# Redesigning a nanobody against a SWIM-type domain protein

The target is a SWIM-type domain-containing protein from the TACK group: MSILSELGLTLDEECVERLEKALEAVHEGRVKKYVFKPSGRVVWIVVGKTRDYWVIPRLYCTCNDFYINVVSRRKNVLCYHIIAQAVAEKTGKYEVFEVSDEEGVKLEEEWRRVED

The starting binder is a nanobody: QVKLEESGGGSVQAGGSLRLSCAASGHTSSPISMGWFRQVPGKEREGVARITRELNLAWYADSVRDRFTISQDNAKNTVYLQMNSLKLEDTAIYYCTLRLFDRKTGDGLEYVWGQGTQVTVSS

The two are predicted to dock like this:
Amino acid sequence: MSILSELGLTLDEECVERLEKALEAVHEGRVKKYVFKPSGRVVWIVVGKTRDYWVIPRLYCTCNDFYINVVSRRKNVLCYHIIAQAVAEKTGKYEVFEVSDEEGVKLEEEWRRVED
Amino acid sequence: QVKLEESGGGSVQAGGSLRLSCAASGHTSSPISMGWFRQVPGKEREGVARITRELNLAWYADSVRDRFTISQDNAKNTVYLQMNSLKLEDTAIYYCTLRLFDRKTGDGLEYVWGQGTQVTVSS
Repeated sequence: MSILSELGLTLDEECVERLEKALEAVHEGRVKKYVFKPSGRVVWIVVGKTRDYWVIPRLYCTCNDFYINVVSRRKNVLCYHIIAQAVAEKTGKYEVFEVSDEEGVKLEEEWRRVED
Repeated sequence: QVKLEESGGGSVQAGGSLRLSCAASGHTSSPISMGWFRQVPGKEREGVARITRELNLAWYADSVRDRFTISQDNAKNTVYLQMNSLKLEDTAIYYCTLRLFDRKTGDGLEYVWGQGTQVTVSS
């Protein structure tokens, strides 16, 4: 099954532009997988220009594009961060960080911020 | 430094076929995608087809879907556009494009454009 089918996307022109941005992010090493120990929890992060974005695979991103276009306008698109995470996971092109659950608390607080 | 060399344009009767080629040379280590835009004089340039190099996923404009086929030969850094069942409205200057990784903007992409090749479809 293609990445697009797995994400429920059709390949229109807007989608291909976002896919190209996602491929750039993957190539630049901006997709990170954090594995917390000992809980085993996993958090996916896509590094952006001004901040990092928390991605819940196939479902959600903390970025404004996801809120505006997917949630508010209900377009059948996903932000490039979600696409980047999916591509990275499928191709194995991501960096893995193992951190303690205790250290992870501070990281999660930063990632959960949705402030402008 | 990156150069695009287009070929295969020309004149053809409606219903006919043409095959465009575009080869990339220079310092292109790994383009994100290659593709084609076209422009009718007096109108905005519009996308025709694009193909992602790593995923081999092809996009087509609705006006050309099922008539045009984009393909790539990654060993030669070349993209092809097979244009079948050509119509009068396909007459345009066709531009090859390539998208590169661009670290200057963090999440921006740069287009590299060819010089364009004329395709003329007559009745």

The site is mostly helical. It includes the target's acidic Glu17, Glu20 and Glu24, its hydrophobic Leu4, Val16, Leu19, Leu23 and Val87, and nearby His27 and Lys93. Residues are numbered sequentially along each chain, without an antibody numbering scheme.

All structures and binding outcomes here come from a predictive model, and none is measured. Each round makes changes to the best binder so far, called the template, and is judged against it.

## Round 1: L109I

Is predicted binding stronger or weaker with L109I? Weaker.

Leu109, in the binder's CDR3, rests against the target's Glu20, Lys21 and Glu24. With isoleucine, the model cannot place the binder reliably. Both residues are hydrophobic, so branching closer to the backbone may spoil the fit. Leucine stays.

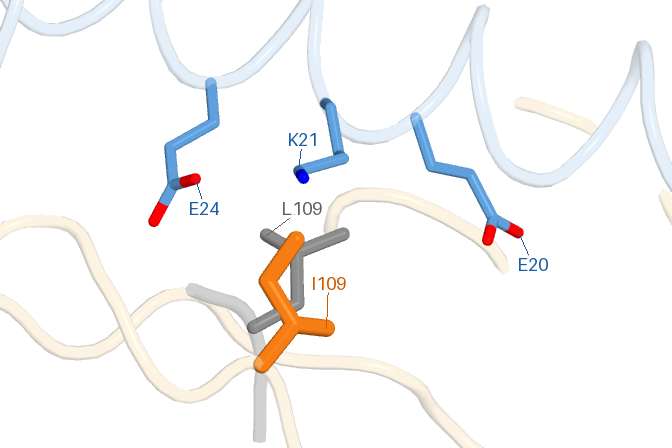
L109I beside target Glu20, Lys21 and Glu24, with the old side chain gray, the new one orange and target residues blue. Dashes in these pictures mark polar contacts in a single prediction; only those that persist from model to model count as bonds in the text.

## Round 2: D102N

How does predicted binding shift, if at all, with D102N? It hardly shifts.

Asp102 in CDR3 only grazes the target's Glu24 and Glu28, and asparagine makes no lasting contact. Removing a negative charge near acids might seem useful, but this residue is probably too peripheral to matter. The template stands.

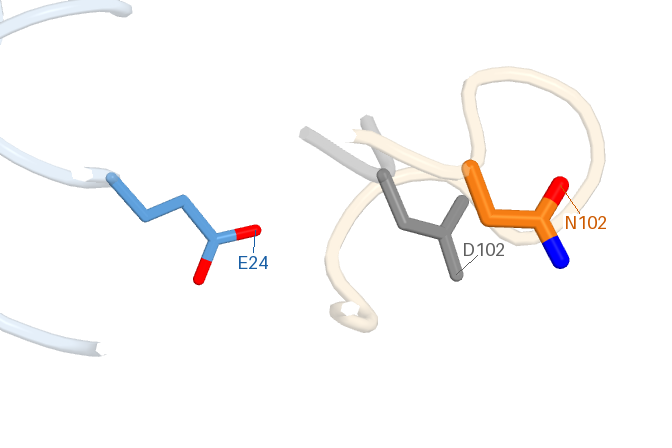
D102N with target Glu24.

## Round 3: L57W and D102Y

Would I regret ordering L57W with D102Y? Probably, as predicted binding gets far worse.

Leu57 in CDR2 leans on the target's Leu4, while Asp102 lies at the fringe. With both replaced by aromatics, no dependable complex emerges. Tryptophan may be too bulky beside Leu4, though the pair cannot be separated. Both are dropped.

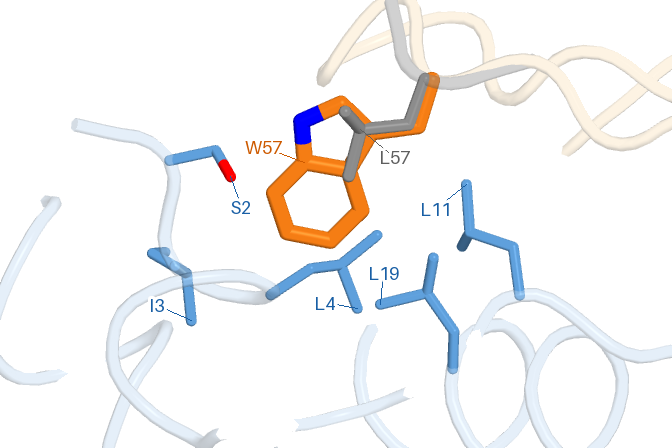
L57W among target Ser2, Ile3, Leu4, Leu11 and Leu19.

## Round 4: T52I

What is the predicted binding verdict on T52I? Favorable, with stronger binding.

Thr52 in CDR2 touches the target's Leu19 and Leu23, whereas isoleucine meets Val16 and Leu19. The binder's Glu54 also gains a hydrogen bond to target His27, and its Phe101 reaches Leu23. Isoleucine keeps threonine's branched shape without the hydroxyl, which plausibly suits these oily neighbors. T52I enters the template.

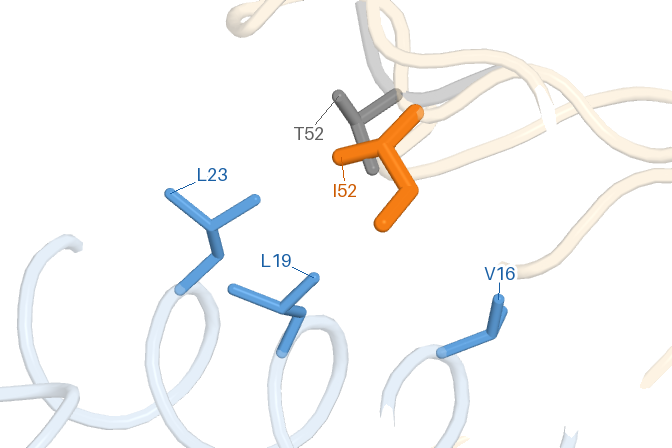
T52I with target Val16, Leu19 and Leu23.

## Round 5: I32H and E54L

Is predicted binding lower or higher after I32H and E54L? Much lower.

Ile32 in CDR1 lies against the target's Glu20, Leu23 and Glu24. The binder's Glu54 hydrogen-bonds to target His27 and forms a salt bridge with Lys93. The variant has no trustworthy placement. Leucine cannot make those polar bonds and histidine is less hydrophobic than isoleucine, so either change could be responsible. Neither is kept.

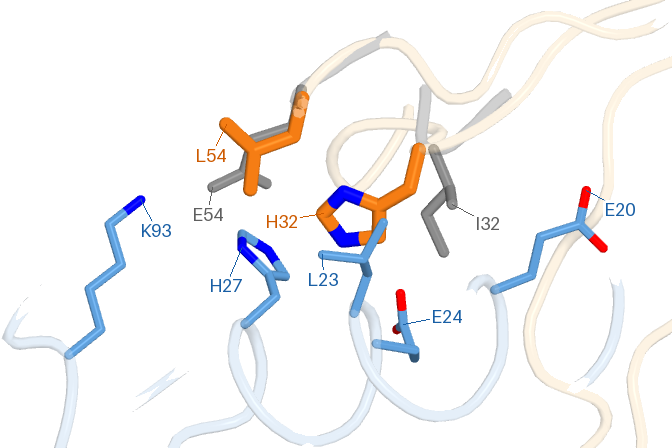
I32H and E54L with target Glu20, Leu23, Glu24, His27 and Lys93.

## Round 6: R50E

Which word fits predicted binding with R50E, stronger or weaker? Weaker, by a wide margin.

Arg50 in CDR2 forms salt bridges with the target's Glu13, Glu17 and Glu20. With glutamate, the model finds no convincing arrangement. The likely cause is that attraction to this acidic cluster becomes repulsion. Arginine stays.

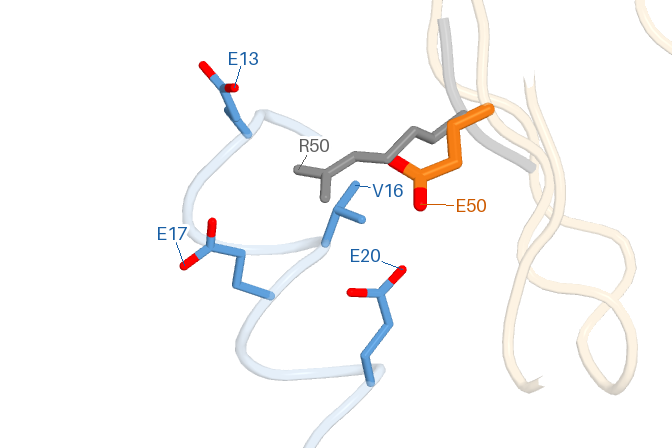
R50E facing target Glu13, Val16, Glu17 and Glu20.

## Round 7: D107W

Can you tell how D107W shifts predicted binding? It stays about level.

Asp107 in CDR3 just brushes the target's Lys49, while tryptophan spreads over Arg30, Val47, Gly48 and Lys49. The binder's Gly108 gains a backbone hydrogen bond to target Glu24, but its Phe101 leaves Leu23. Gains and losses may cancel, so added contact need not mean progress. The template is unchanged.

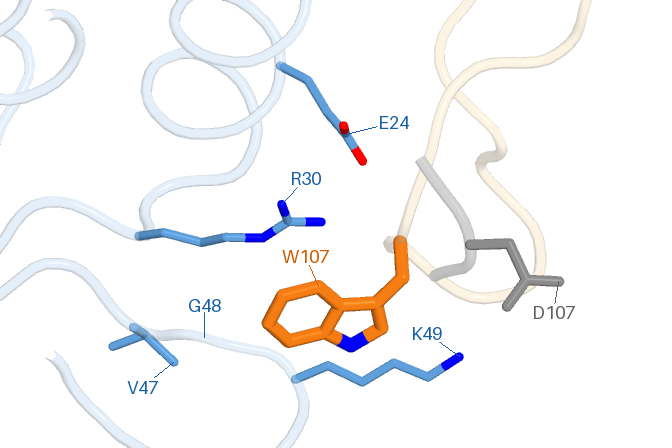
D107W with target Glu24, Arg30, Val47, Gly48 and Lys49, the old binder laid onto the new pose.

## Round 8: L57I and D102E

Are L57I and D102E an order I would regret? No, predicted binding improves.

Isoleucine at binder position 57 keeps leucine's contact with target Leu4 and adds Leu11. Position 102 has no stable contact before or after, and the binder's Glu54 loses its hydrogen bond to target His27. A closer hydrophobic fit at 57 is a plausible explanation, but neither change is tested alone. Both join the template.

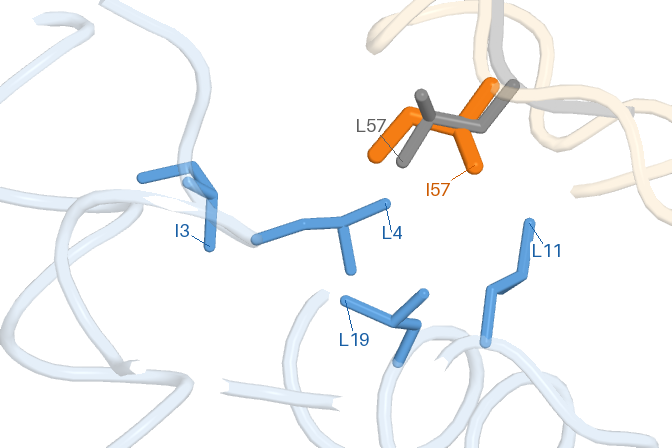
L57I with target Ile3, Leu4, Leu11 and Leu19.

## Round 9: F101Y

What verdict does the model give on binding with F101Y? Indifferent, with no real change.

Phe101 in CDR3 sits against the target's Glu24 and His27. Tyrosine does the same and also touches Leu23. The shared ring apparently matters more than the hydroxyl, and the template keeps phenylalanine.

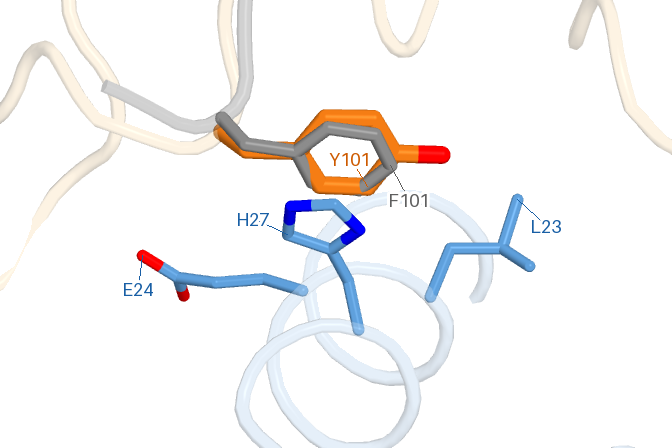
F101Y with target Leu23, Glu24 and His27.

## Round 10: R53P, N56D, R99K and F101Y

Do R53P, N56D, R99K and F101Y leave predicted binding lower or higher? Higher.

CDR2 positions 53 and 56 make no lasting contact in either form. In CDR3, Arg99 bridges to the target's Glu17 and Glu20, lysine only to Glu20, and Tyr101 keeps the ring against Glu24 and His27. The binder's Glu54 gains contact with target Leu23 and its Leu55 with Leu19, while its Tyr111 loses a hydrogen bond to Glu17.

Proline might steady CDR2 against the helix, but no single change can take the credit, and F101Y alone makes little difference. All four enter the template.

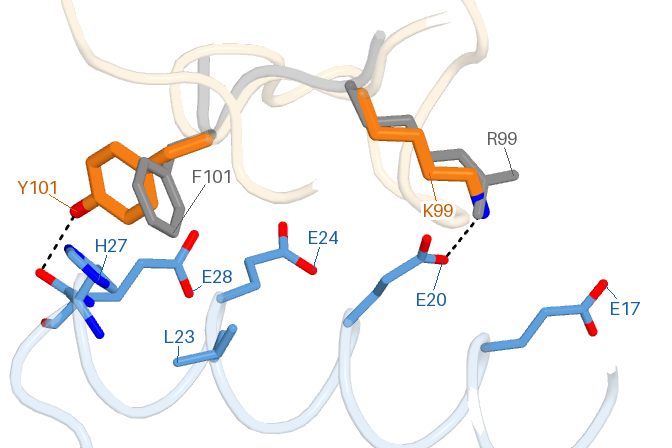
F101Y and R99K with target Glu17, Glu20, Leu23, Glu24, His27 and Glu28.

## Round 11: I52T

Stronger or weaker: which describes predicted binding with I52T? Weaker.

The binder's Ile52 touches target Leu19, and threonine touches Leu23 instead. The binder's Tyr111 gains a hydrogen bond to target Glu20 as its Leu109 loses contact there. This reversal agrees with round 4 and supports a hydrophobic preference at 52. Isoleucine stays.

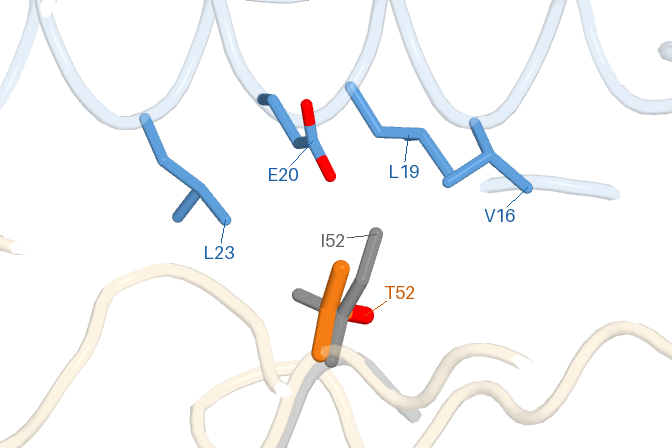
I52T with target Val16, Leu19, Glu20 and Leu23.

## Round 12: I52E, L55F, K99R and K104Y

How does predicted binding move with I52E, L55F, K99R and K104Y? It drops sharply.

In the template, Ile52 meets target Leu19, and Leu55 meets Leu19, Leu23 and Val87. The binder's Lys99 and Lys104 pair with target Glu20 and Glu28, respectively. The variant cannot be placed with confidence. A charge beside Leu19 is a natural suspect, but crowding at 55 or losing lysine at 104 could contribute. Arginine at 99 is tolerated in earlier templates. All four are discarded.

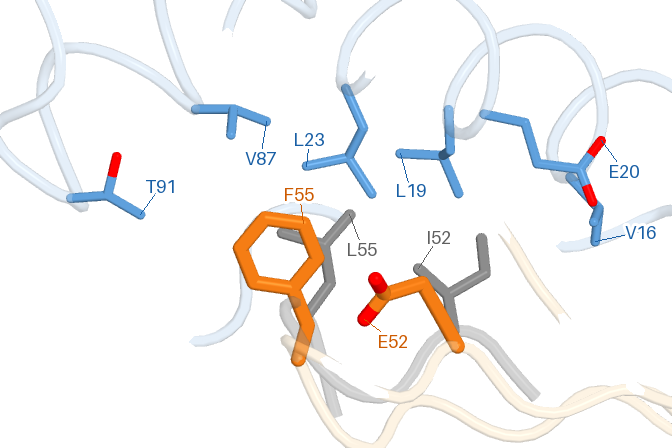
L55F and I52E with target Val16, Leu19, Glu20, Leu23, Val87 and Thr91, the variant laid onto the earlier design's pose.

## Round 13: S30I

Would I be sorry to order S30I? Not really, as predicted binding is about the same.

Neither serine nor isoleucine at this CDR1 position holds a contact with the target, which probably explains the tolerance. The binder's Ile57 slips off target Leu19 without evident cost. Serine remains.

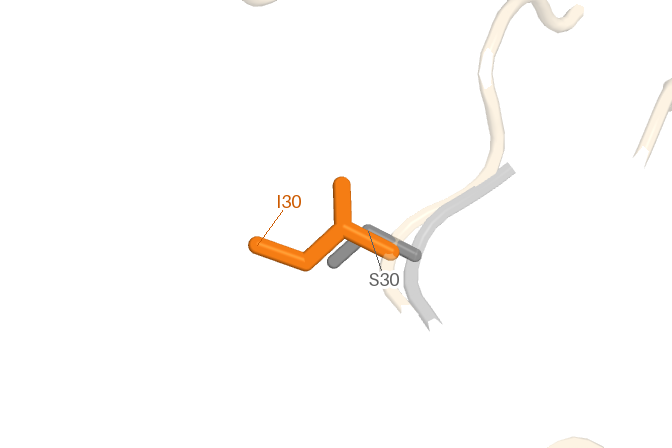
S30I, with no target residue close enough to draw.

## Round 14: S29G and A58I

What is the verdict on predicted binding for S29G with A58I? Indifferent.

Position 29 in CDR1 stays clear of the target, and position 58 in CDR2 only skims its Leu11 as either residue. The binder's Arg50 gains a salt bridge to target Glu13, and its Tyr111 a hydrogen bond to Glu20, which Leu109 leaves. The extra bulk seems to find little to grip. Neither change is kept.

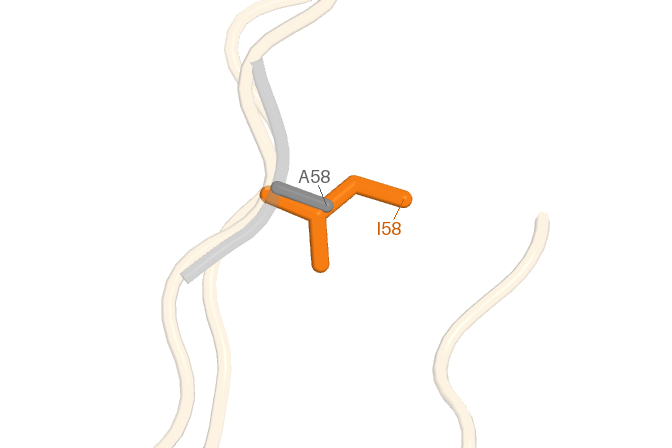
A58I, with no target residue near enough to show.

## Round 15: L55K

Is predicted binding lower or higher after L55K? Far lower.

Leu55 in CDR2 nestles among the target's Leu19, Leu23 and Val87, and lysine retains only Val87. The binder's Glu54 loses both Leu23 and its salt bridge to target Lys93, and its Ile57 loses Leu19. A charge in this hydrophobic patch appears to unsettle the neighboring loop residues too. Leucine stays.

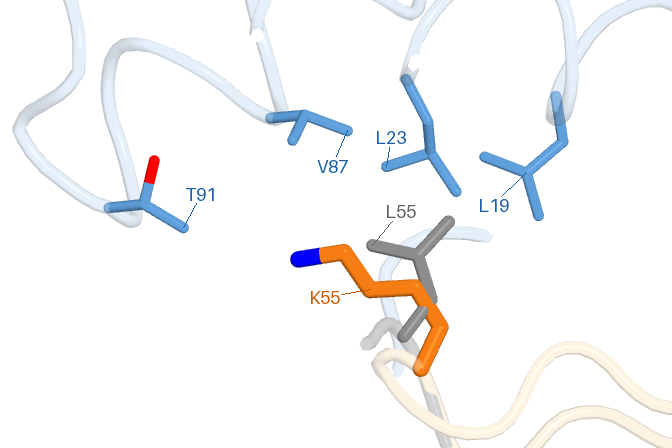
L55K with target Leu19, Leu23, Val87 and Thr91.

## Round 16: E54D, L55Q, Y101F and G106L

Is stronger or weaker the word for predicted binding with E54D, L55Q, Y101F and G106L? Weaker.

The binder's Glu54 bonds with target His27 and Lys93, but the shorter aspartate merely grazes Leu23. Gln55 keeps the target's Leu19 and Leu23 while trading Val87 for Ile3, and Phe101 keeps His27 but loses Glu24. In CDR3, Leu106 makes a backbone hydrogen bond to target Lys49, which glycine hardly reaches. The binder's Ile52 gains target Val16, and its Ile57 loses Leu19.

Lost reach at 54 and added polarity at 55 are plausible causes, though neither is isolated. The template stands.

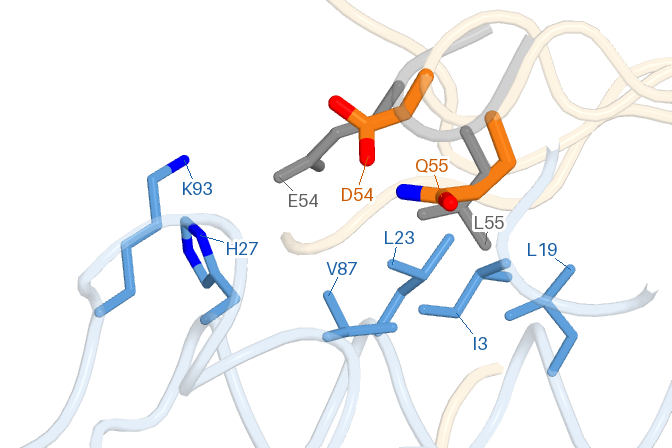
L55Q and E54D with target Ile3, Leu19, Leu23, His27, Val87 and Lys93.

## Round 17: I32L and S33F

Which way, if any, does predicted binding shift with I32L and S33F? Downward.

In CDR1, Ser33 hydrogen-bonds to the target's Glu20. Phenylalanine cannot, and instead covers Glu20, Leu23 and Glu24, where Ile32 normally lies, while Leu32 meets Leu23 and His27. The binder's Arg50, Lys99 and Tyr111 gain polar bonds, but its Leu55 loses target Leu19 and Leu23. The ring may pry CDR2 from the helix. Both changes are dropped.

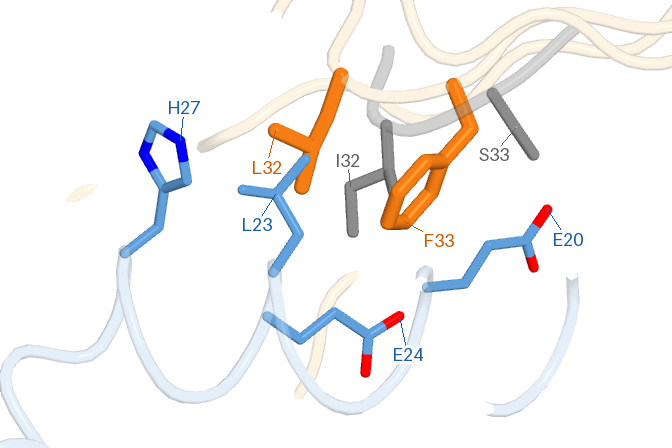
I32L and S33F with target Glu20, Leu23, Glu24 and His27.

## Round 18: I32W and S33H

Would ordering I32W with S33H bring regret? Probably, since predicted binding gets much worse.

The binder's Trp32 keeps isoleucine's contacts with target Glu20, Leu23 and Glu24, and His33 touches Glu20 without serine's hydrogen bond. The binder's Arg50 gains a bridge to target Glu13, but its Glu54 loses Leu23 and its Leu55 loses Leu19. Crowding again seems likely, though the blame cannot be divided. Neither is kept.

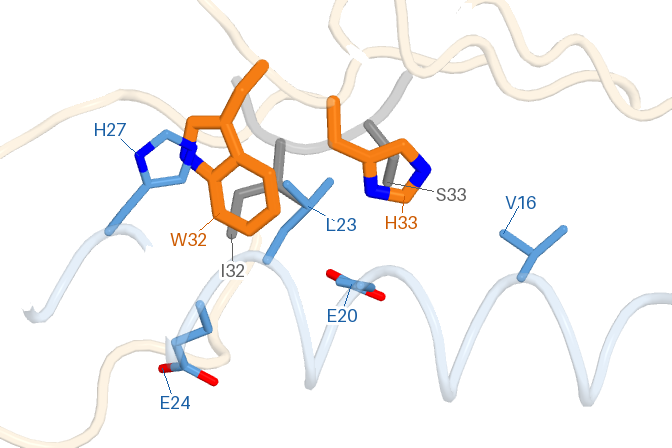
I32W and S33H with target Val16, Glu20, Leu23, Glu24 and His27.

## The resulting design

The best design is the template from round 10: QVKLEESGGGSVQAGGSLRLSCAASGHTSSPISMGWFRQVPGKEREGVARIIPELDIAWYADSVRDRFTISQDNAKNTVYLQMNSLKLEDTAIYYCTLKLYERKTGDGLEYVWGQGTQVTVSS

It carries T52I, R53P, N56D, L57I, R99K, F101Y and D102E. Its interface is modelled with confidence, and its predicted binding is far better than the starting nanobody's.

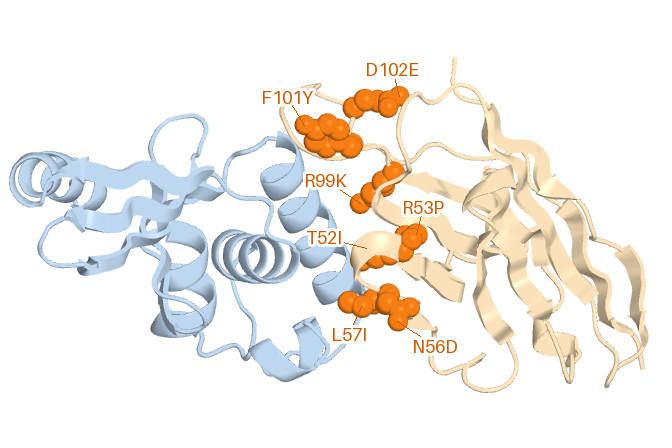
The whole final complex, with the target pale blue, the binder pale orange and side chains that differ from the start as orange spheres.

## What this target wants

The predictions favor aliphatic side chains on the target's hydrophobic patch: binder Ile52 against Leu19, Leu55 against Leu19, Leu23 and Val87, and Ile57 against Leu4, Leu11 and Leu19. The binder's Trp59, never varied, covers target Leu11 through Glu13 and Val16.

Around that patch, they favor complementary charges. The binder's Arg50 faces target Glu17 and Glu20, Lys99 faces Glu20, Lys104 faces Glu28, and Glu54 reaches His27 and Lys93. Of these, only Arg50 is tested alone. Along the helix, they favor binder Ile32, a small hydrogen-bonding Ser33, Leu109 and either aromatic ring tried at 101.

They argue against an acid at binder position 50, a charge at 55, threonine at 52 and isoleucine at 109. Large rings at 32, 33 and 57 also look risky, on the evidence of combined changes. Added bulk at 30, 58 or 107 brings no predicted gain.